# Side-chain swaps in an antibody Fv designed against an NLRP1b-like protein

The target was NACHT, LRR and PYD domains-containing protein 1b allele 4-like from *Polypterus senegalus*.

Target sequence, possibly a single domain: MPHCSLSDCGLTSGCSSSLSSVLSSPHSQLTELILSINKLGDSGARQLHEGLRTPNCKLKTLWLQFNEVSESEKKNLRSLQEELNRTGRQVIISTEED

Starting Fv, with heavy and light chains each numbered sequentially: VH: QVQLQQSGAELVKPGASVKLSCTPSGFPGRAYILQWVKQRPEQGLEWIGRILPAKDKIKYDPKFQGKATITADTSSNTAYLQLSSLTSEDTAVYYCASIYFRSPAEFFIQYWGQGTTVTVSS VL: DIEMTQSPSSLGVSVGEKVTMSCKSSQNLYDSEIQKNRLAWYQQKPGQSPKLLIYWGSNRYSGVPDRFTGTGSGTDFTLTISSVKAEDLAVYYCQQNLNGLYTFGAGTKLELK

A model of the two together, with the target as the first chain:
């Protein structure tokens, strides 16, 4: 399975548009993306949210723990996960730190 | 292969302090939380606390507030447990353990070090 | 604080017997946000470090034989060994992790008769 780990790489929301573009690309084979322990923030989370929504996205697991994401935005991501699963995508978006 | 290498056995006197170390290796990145667990002779496991070294985020069981100090040094990739004001009740094996987030068993301890025996003896 | 109560404290068995041990929590361990029970079982053989057996109440960890089964929900959990082997001589600990604080039960010691 194609997977990528960028945990603890100092990533900020500035990287999120590039990551979102990879997720939306029809040529990407990425099924697991590990972004734990970065600094993406709510802005970065929202950009990944949009990439995940695209029909071309093949991602099955996204790890976002410890990224300075607010509880409000974590709830938005949980709602996205539920929505995508109802459409048959079987996606896990992990944001829980405890 | 993931390993948690712990420092060697300690023989110490009551009232002293001791500092134990744990050096993880074999993780594909730093997406882990290190835990410290105490086990007194012939007794059960007691969770002391945890540290996320990359963010220096620490949490303690309230019973160990003031007894234990957990730190990490990113330059040496080593976590430490310091125990202060030692008494005979601190005689135990101390385990370094870890949670690795890239696992279906996330939030549960998946890897354990060999343990460090601390003996407090006058 | 969440208290974890294991029973019995020790249990004598013969090879091939079915074994059941109990773990009870003072609070409901079902986490509705993730829809899972925050309960694990660990095995500690004599002279060894503990090892994870069961996570999320019922999931076997990698390499754990299928004779080990975790069941239960909420406050009441059971570990079952369907046919005990000599290598199963150990102390078994349950553990909760609700709210990022960890509590182990006192353990159930499995002894051969």
């Amino acid at each position: 399975m194609p997977h990528c780990s960028l945990s603890d790489c100092g990533l900020t929301s500035g990287c999120s548009s590039s990551l979102s573009s990879v997720l939306s690309s029809p040529h990407s084979q990425l099924t697991e993306l590990i972004l734990s322990i970065n600094k993406l923030g709510d802005s970065g989370a929202r950009q990944l949210h949009e990439g995940l929504r695209t029909p071309n996205c093949k991602l099955k697991t996204l790890w976002l723990q410890f990224n300075e994401v607010s509880e409000s935005e974590k709830k938005n991501l949980r709602s996205l996960q539920e929505e995508l699963n109802r459409t048959g995508r079987q996606v896990i978006i992990s944001t829980e730190e405890d | 292969q993931v390993q948690l290498q712990q420092s060697g056995a300690e023989l110490v006197k009551p009232g002293a302090s001791v500092k134990l170390s744990c050096t993880p290796s074999g993780f594909p990145g730093r997406a882990y939380i290190l835990q410290w667990v105490k086990q007194r002779p012939e007794q059960g496991l007691e969770w002391i606390g945890r540290i996320l070294p990359a963010k220096d985020k620490i949490k303690y069981d309230p019973k160990f507030q003031g007894k234990a100090t957990i730190t990490a040094d990113t330059s040496s990739n080593t976590a430490y447990l310091q125990l202060s004001s030692l008494t005979s009740e601190d005689t135990a094996v101390y385990y370094c353990a870890s949670i690795y987030f890239r696992s279906p068993a996330e939030f549960f301890i998946q890897y354990w070090g060999q343990g460090t025996t601390v003996t407090v003896s006058s | 604080d969440i208290e974890m109560t294991q029973s019995p404290s020790s249990l004598g068995v013969s090879v091939g017997e079915k074994v059941t041990m109990s773990c009870k929590s003072s609070q409901n361990l079902y986490d509705s946000e993730i829809q899972k029970n925050r309960l694990a079982w660990y095995q500690q053989k004599p002279g060894q470090s503990p090892k994870l057996l069961i996570y999320w109440g019922s999931n076997r960890y990698s390499g754990v034989p299928d004779r080990f089964t975790g069941t239960g929900s909420g406050t009441d959990f059971t570990l079952t060994i369907s046919s005990v082997k000599a290598e199963d001589l150990a102390v078994y600990y349950c553990q909760q992790n609700l709210n990022g604080l960890y509590t182990f039960g006192a353990g159930t010691k499995l002894e051969l008769k």

All structures were computer models, and the effects on binding were predicted from them rather than measured.

## 1. Heavy Arg50Ile/light Gly100Pro

The double swap heavy Arg50Ile/light Gly100Pro was predicted to impair binding relative to the starting Fv, which remained the parent sequence. Heavy Arg50 in CDR-H2 had formed a salt bridge with target Asp98 and a hydrogen bond to the target Glu97 backbone, neither possible for an isoleucine side chain. Light Gly100 in CDR-L3 had only grazed target Asp98. The design could not be placed reliably on the target, and neither swap could be blamed alone.

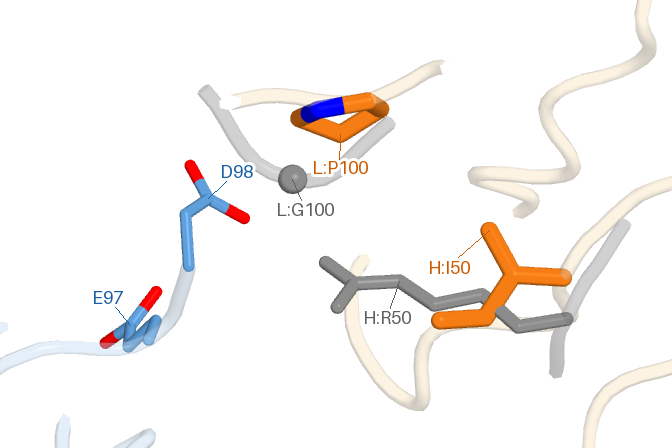
Heavy Arg50Ile/light Gly100Pro is overlaid on the parent pose near target Glu97 and Asp98, with old side chains gray, new ones orange and target residues blue. Each close-up shows one of several predicted models, with close polar atoms joined by dashes; the text counts only contacts that most of the models share.

## 2. Heavy Phe101Val

Heavy Phe101Val was computed to be unfavorable and was dropped. The CDR-H3 phenylalanine had rested against target Phe66. No dependable complex emerged with valine, whose short, β-branched side chain may have fitted this surface poorly.

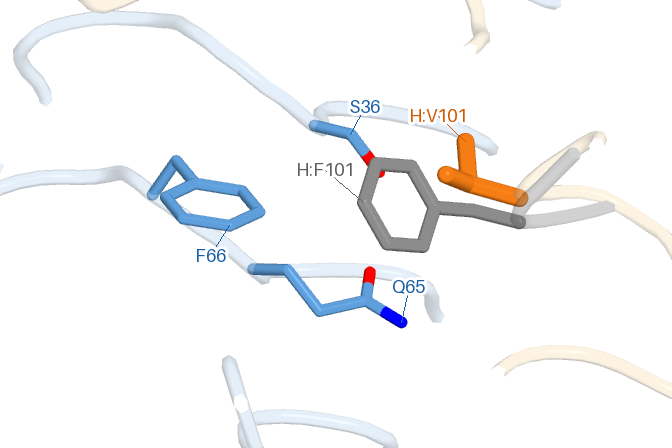
Heavy Phe101Val is overlaid on the parent pose beside target Ser36, Gln65 and Phe66.

## 3. Heavy Lys55Arg/Phe107Asp

Heavy Lys55Arg/Phe107Asp gave a predicted loss and was not kept. Heavy Lys55 in CDR-H2 had engaged the target by lying against Ile37 and Phe66, hydrogen bonding to the Asn38 backbone and pairing with Glu68. Heavy Phe107 in CDR-H3 had touched target Asp98, which might repel an aspartate. With two swaps and an uncertain binding mode, the cause stayed open.

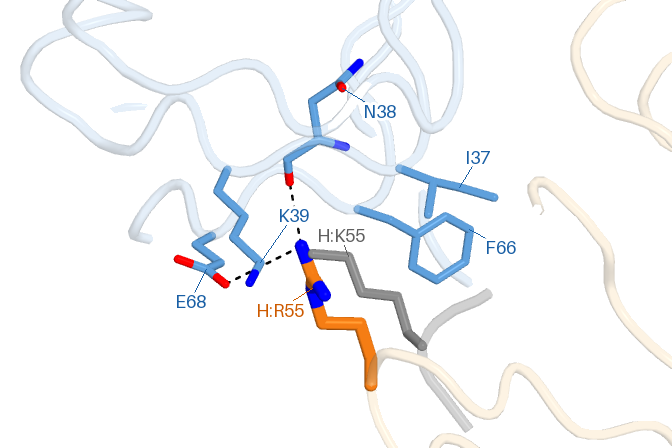
Heavy Lys55Arg is shown with target Ile37, Asn38, Phe66 and Glu68.

## 4. Heavy Leu52Gly/light Arg38Val

A predicted loss also ruled out heavy Leu52Gly/light Arg38Val. Heavy Leu52 in CDR-H2 had covered target Ile37 and Phe66, while light Arg38 in CDR-L1 had hydrogen bonded to the target Asp98 backbone. Removing either the nonpolar bulk or the donor could have mattered, but the model gave no trustworthy arrangement to inspect.

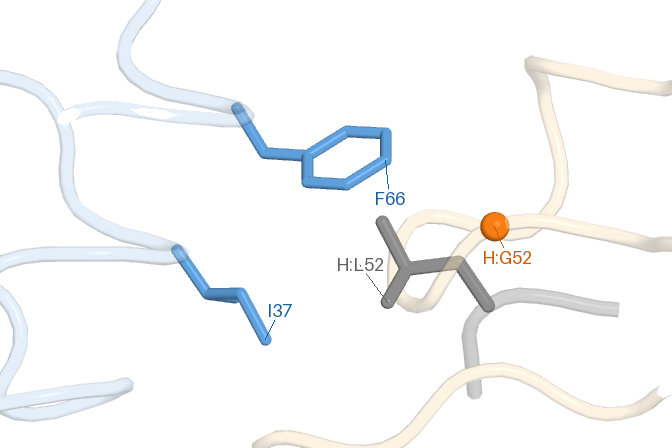
Heavy Leu52Gly is shown beside target Ile37 and Phe66.

## 5. Heavy Lys55Ala

Heavy Lys55Ala alone was predicted to impair binding, so the parent sequence stood. Alanine lacked both the long stem that had met target Ile37 and Phe66 and the amine that had reached target Asn38 and Glu68. Although the design's placement was unresolved, the result suggested that at least one of these roles mattered.

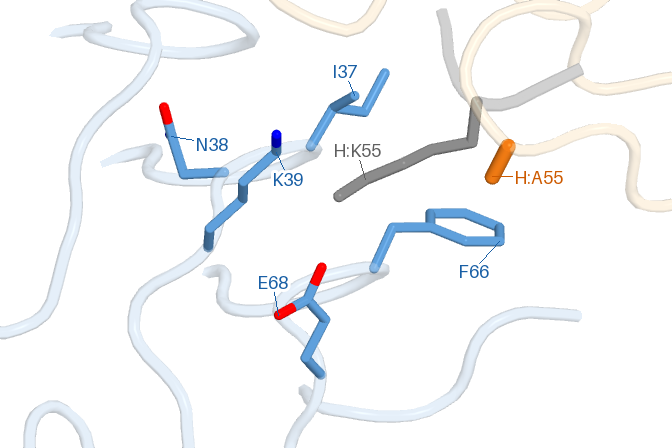
Heavy Lys55Ala appears with target Ile37, Asn38, Phe66 and Glu68.

## 6. Heavy Ile33Leu

Heavy Ile33Leu was computed to be neutral and was not adopted. The CDR-H1 isoleucine had touched target Phe66, whereas leucine made no persistent contact. Packing between heavy Glu106 and target Trp63 also disappeared, so neither contact seemed essential.

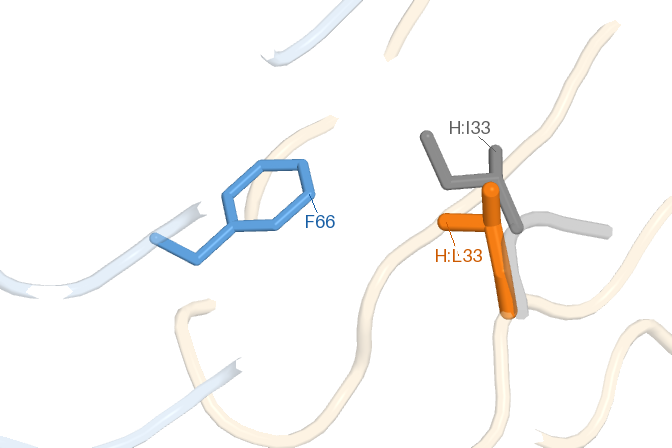
Heavy Ile33Leu is shown near target Phe66.

## 7. Heavy Phe107Leu/light Gln35Arg

Heavy Phe107Leu/light Gln35Arg was predicted to improve binding, and this design became the parent sequence. Heavy Leu107 lay along target Glu96, Glu97 and Asp98, where phenylalanine had reached only Asp98. In CDR-L1, light Gln35 had lacked a stable partner, but the longer, positively charged arginine formed a salt bridge with Glu82 on a target helix.

Elsewhere, light Ile34 gained contact with target Glu96, light Glu33 no longer sat near that like charge, and heavy Leu52 lost contact with target Ile37. A better match to this acidic region plausibly explained the gain, though the swaps were not tested separately.

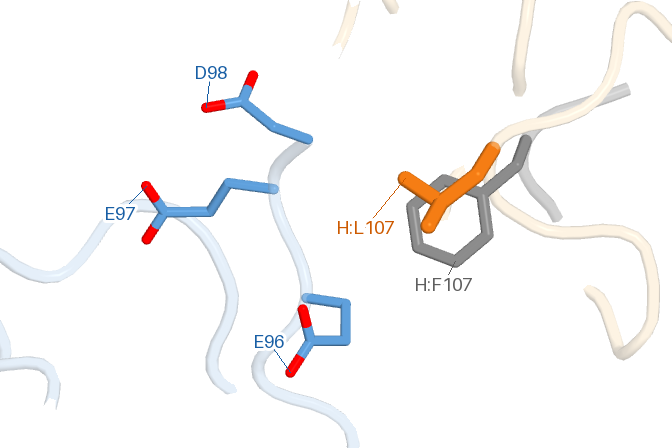
Heavy Phe107Leu is shown alongside target Glu96, Glu97 and Asp98.

## 8. Light Ile34Leu

Light Ile34Leu left predicted binding essentially unchanged, and isoleucine was retained. Both isomers leaned on target Glu96 from CDR-L1, suggesting that this contact was indifferent to where the side chain branched.

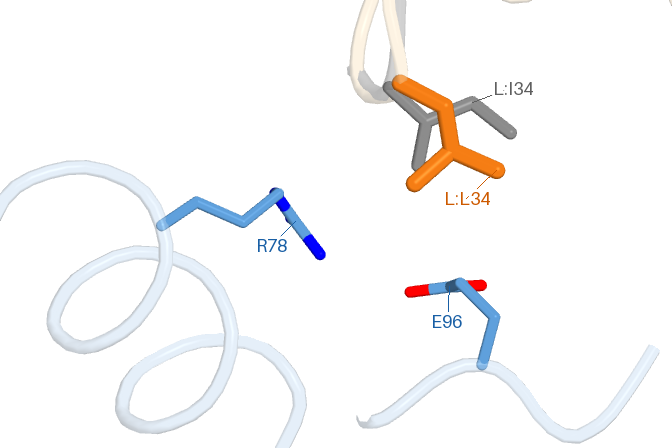
Light Ile34Leu appears beside target Arg78 and Glu96.

## 9. Heavy Leu107Tyr/light Gly100Leu

Heavy Leu107Tyr/light Gly100Leu produced a large predicted loss and was discarded. Heavy Leu107 had followed target Glu96 through Asp98, and light Gly100 had just brushed the last of these. Enlarging both may have crowded the target's C-terminal end, although no reliable complex was available to confirm this.

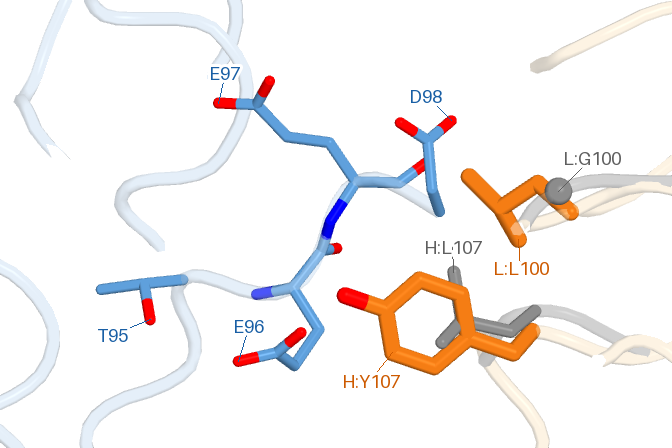
Heavy Leu107Tyr/light Gly100Leu is overlaid on the parent pose near target Glu96, Glu97 and Asp98.

## 10. Heavy Leu52Tyr

Heavy Leu52Tyr was computed to be strongly unfavorable and was rejected. Leucine had sat against target Phe66, but the tyrosine design found no well-defined orientation. The site may have been too tight for a rigid aromatic ring.

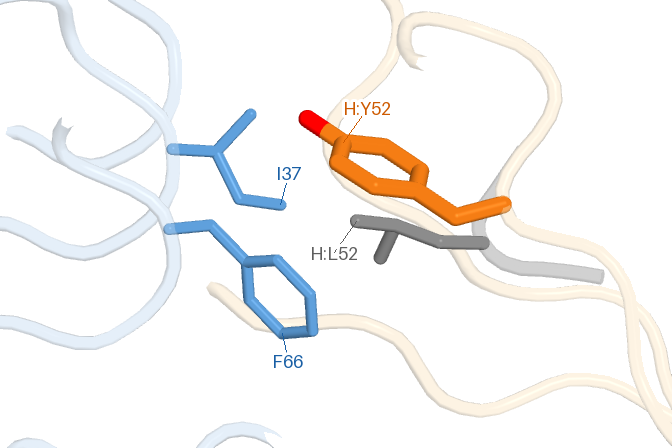
Heavy Leu52Tyr is shown with target Ile37 and Phe66.

## 11. Heavy Arg102Lys/light Ile34Leu

No appreciable change was predicted for heavy Arg102Lys/light Ile34Leu, and the parent sequence was kept. In CDR-H3, lysine preserved the arginine's packing against target Ile34 and Trp63 but lost its salt bridge to target Glu32. The light swap, already neutral alone, maintained contact with target Glu96. The salt bridge therefore appeared dispensable.

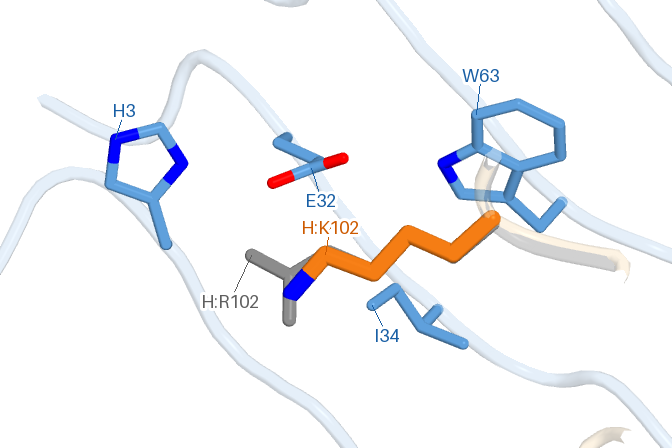
Heavy Arg102Lys appears with target Glu32, Ile34 and Trp63.

## 12. Heavy Leu107His

Heavy Leu107His was computed to be about neutral and was not carried forward. Histidine still lay along target Glu96 through Asp98 and added hydrogen bonds to the backbones of those two residues. Heavy Lys57 gained a salt bridge with target Glu97, while heavy Arg50 lost its hydrogen bond to that residue's backbone. These changes, with the cost of burying a polar ring, may have cancelled out.

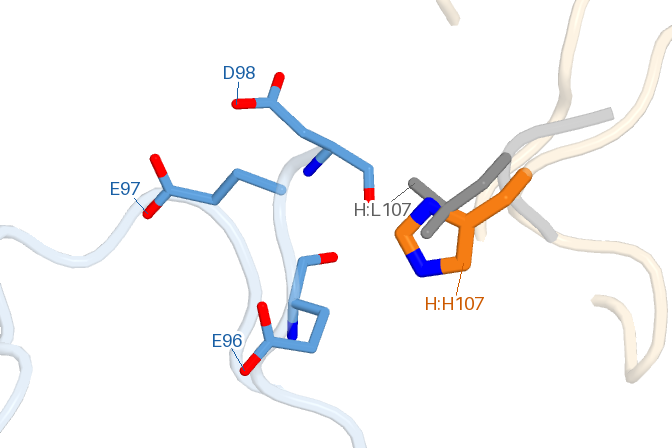
Heavy Leu107His is shown beside target Glu96, Glu97 and Asp98.

## 13. Heavy Leu52Trp

Heavy Leu52Trp was predicted to impair binding severely, so leucine stayed. Its contact with target Phe66 gave way to a model with no credible binding mode. Together with the tyrosine result, this suggested limited room at heavy position 52, despite the aromatic partner nearby.

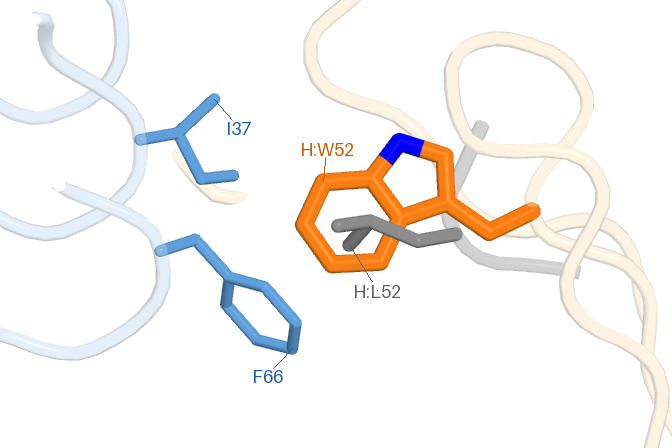
Heavy Leu52Trp appears next to target Ile37 and Phe66.

## 14. Heavy Arg30Leu/Arg50His

A large predicted loss excluded heavy Arg30Leu/Arg50His. Heavy Arg30 in CDR-H1 had paired with target Asp8, and heavy Arg50 had held target Asp98 and the Glu97 backbone. The new contacts could not be established, but leucine and a mostly uncharged histidine were probably poor partners for these acids. Their separate effects remained unknown.

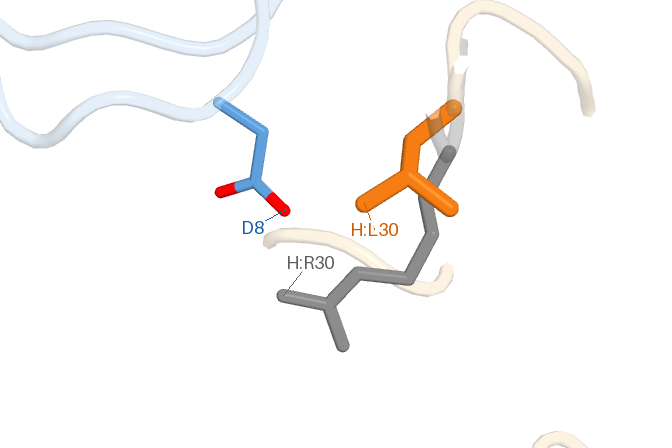
Heavy Arg30Leu is overlaid on the parent pose near target Asp8.

## 15. Heavy Phe101Leu

Heavy Phe101Leu gave a large predicted gain, and the design became the parent sequence. Phenylalanine had by then been in contact with target Ile37, Gln65 and Phe66. Leucine kept the packing against Ile37 and Phe66, and its backbone formed a hydrogen bond to Gln65. It may have let the loop settle more closely than the ring allowed, while retaining reach that valine had lacked in design 2.

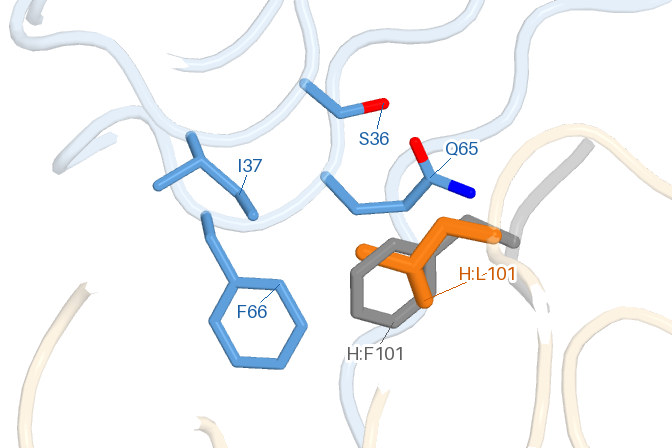
Heavy Phe101Leu is shown with target Ser36, Ile37, Gln65 and Phe66.

## 16. Heavy Leu101Phe/Arg102Phe

Heavy Leu101Phe/Arg102Phe was computed to be unfavorable and was set aside. Heavy Phe101 touched target Ile37 and Phe66 but lacked the backbone hydrogen bond to target Gln65. Heavy Phe102 covered target Ile34, Ser36 and Trp63 without the Glu32 salt bridge, and light Glu33 gained contact with target Lys75. Reversing the previous swap was a likely source of the loss, leaving the effect of heavy Phe102 unclear.

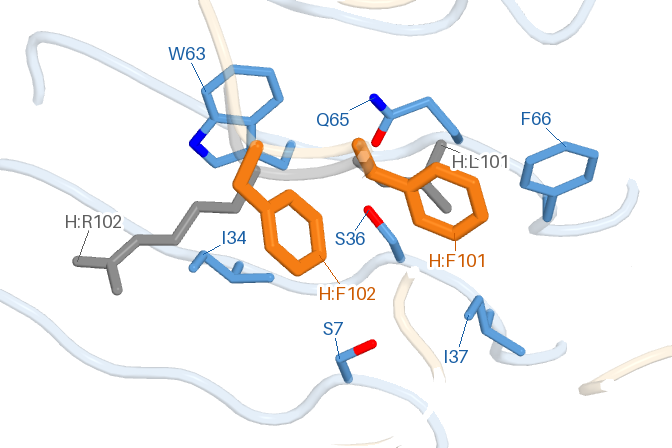
Heavy Leu101Phe/Arg102Phe appears with target Ile34, Ser36, Ile37, Trp63, Gln65 and Phe66.

## 17. Heavy Leu101Thr/Glu106His

Heavy Leu101Thr/Glu106His was predicted to impair binding greatly and was dropped. Threonine kept contact with target Ile37 and hydrogen bonded to target Ser7, but lost Phe66 and Gln65. Further along CDR-H3, histidine lay against target Ile34 and Trp63 without the glutamate's hydrogen bonds to target Gln65 and Ser94.

The Fv also shifted. The backbones of heavy Arg30 and Ala31 bonded to target Asp8, and heavy Lys55 met target Phe66. Meanwhile, heavy Ile33, Ala54 and Arg102 parted from target Phe66, Ile37 and Glu32, respectively. The new contacts apparently did not compensate, though neither swap was isolated.

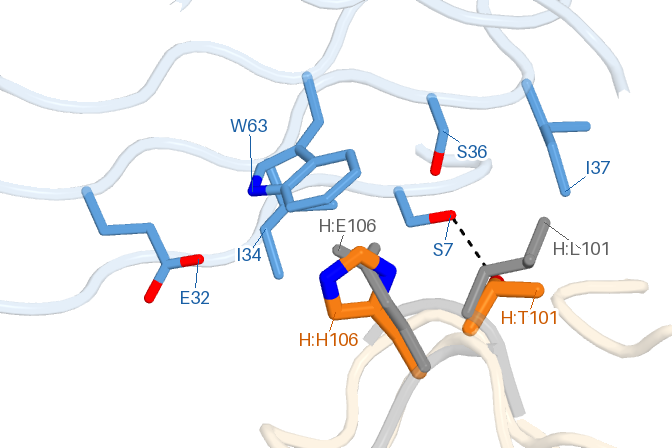
Heavy Leu101Thr/Glu106His is shown near target Ser7, Ile34, Ile37 and Trp63, with the parent overlaid on the new pose.

## 18. Heavy Gly29His/Arg102His

Heavy Gly29His/Arg102His was computed to be favorable, and both swaps were kept. In CDR-H1, where glycine had made no lasting contact, heavy His29 packed against target Ser5 and hydrogen bonded to it. Heavy His102 gave up the salt bridge to target Glu32, stayed against target Ile34 and Trp63, and added packing and a hydrogen bond at target Ser36. A ring able to do both plausibly suited these serine-bearing surfaces, but the gain could be assigned only to the pair.

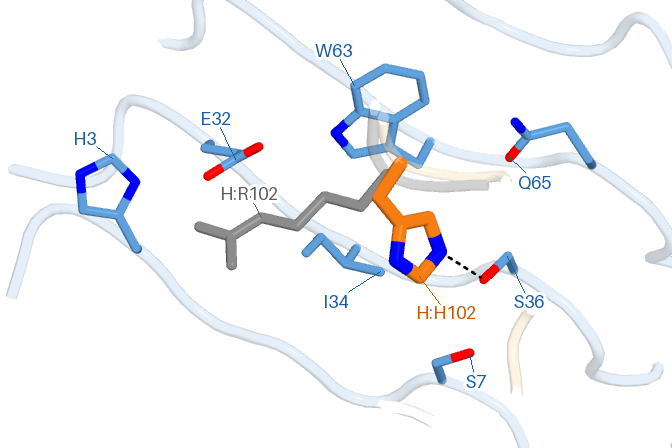
Heavy Arg102His is shown with target Glu32, Ile34, Ser36 and Trp63.

## Final design and target preferences

Design 18 was the best overall, with a large predicted gain over the starting Fv and a confidently modelled interface. It carried heavy Gly29His/Phe101Leu/Arg102His/Phe107Leu and light Gln35Arg.

Final sequence: VH: QVQLQQSGAELVKPGASVKLSCTPSGFPHRAYILQWVKQRPEQGLEWIGRILPAKDKIKYDPKFQGKATITADTSSNTAYLQLSSLTSEDTAVYYCASIYLHSPAELFIQYWGQGTTVTVSS VL: DIEMTQSPSSLGVSVGEKVTMSCKSSQNLYDSEIRKNRLAWYQQKPGQSPKLLIYWGSNRYSGVPDRFTGTGSGTDFTLTISSVKAEDLAVYYCQQNLNGLYTFGAGTKLELK

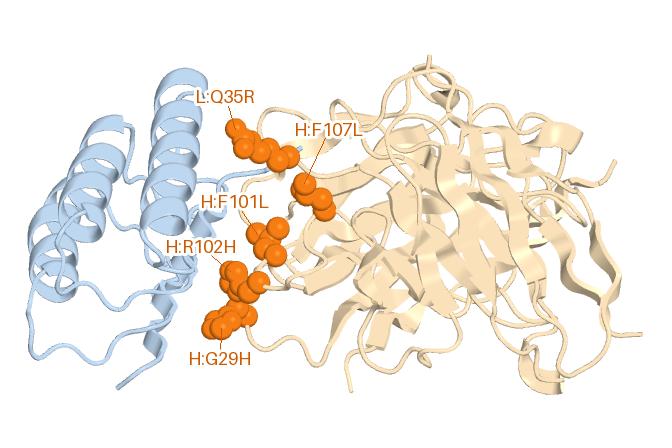
The whole final complex is shown with the target pale blue, the binder pale orange and side chains that differ from the start as orange spheres.

The predictions favored medium-sized aliphatic side chains around target Ile37 and Phe66. Leucine at heavy 101 gave the clearest single gain, and leucine at heavy 52 outperformed tyrosine and tryptophan. Beside them, heavy Lys55 supplied both a nonpolar stem and a charge for target Glu68, while heavy Glu106 hydrogen bonded to target Gln65 and Ser94.

Toward the target's acidic C-terminal end, the favored designs presented the basic heavy Arg50, heavy Lys59 and light Arg38, with leucine or histidine serving about equally at heavy 107. Light Arg35 and Glu33 complemented target Glu82 and Arg78. Near target Ser5 and Ser36, the predictions jointly favored histidines at heavy 29 and 102 that could pack and hydrogen bond.

The predictions argued against large aromatics at heavy 52, alanine at heavy 55 and valine at heavy 101. Paired swaps gave less certain grounds for avoiding loss of the arginines at heavy 30, heavy 50 and light 38, replacement of heavy Glu106, aspartate or tyrosine at heavy 107, and added bulk at light 100. Overall, they favored a closely fitted nonpolar center bordered by complementary charges and hydrogen bonds.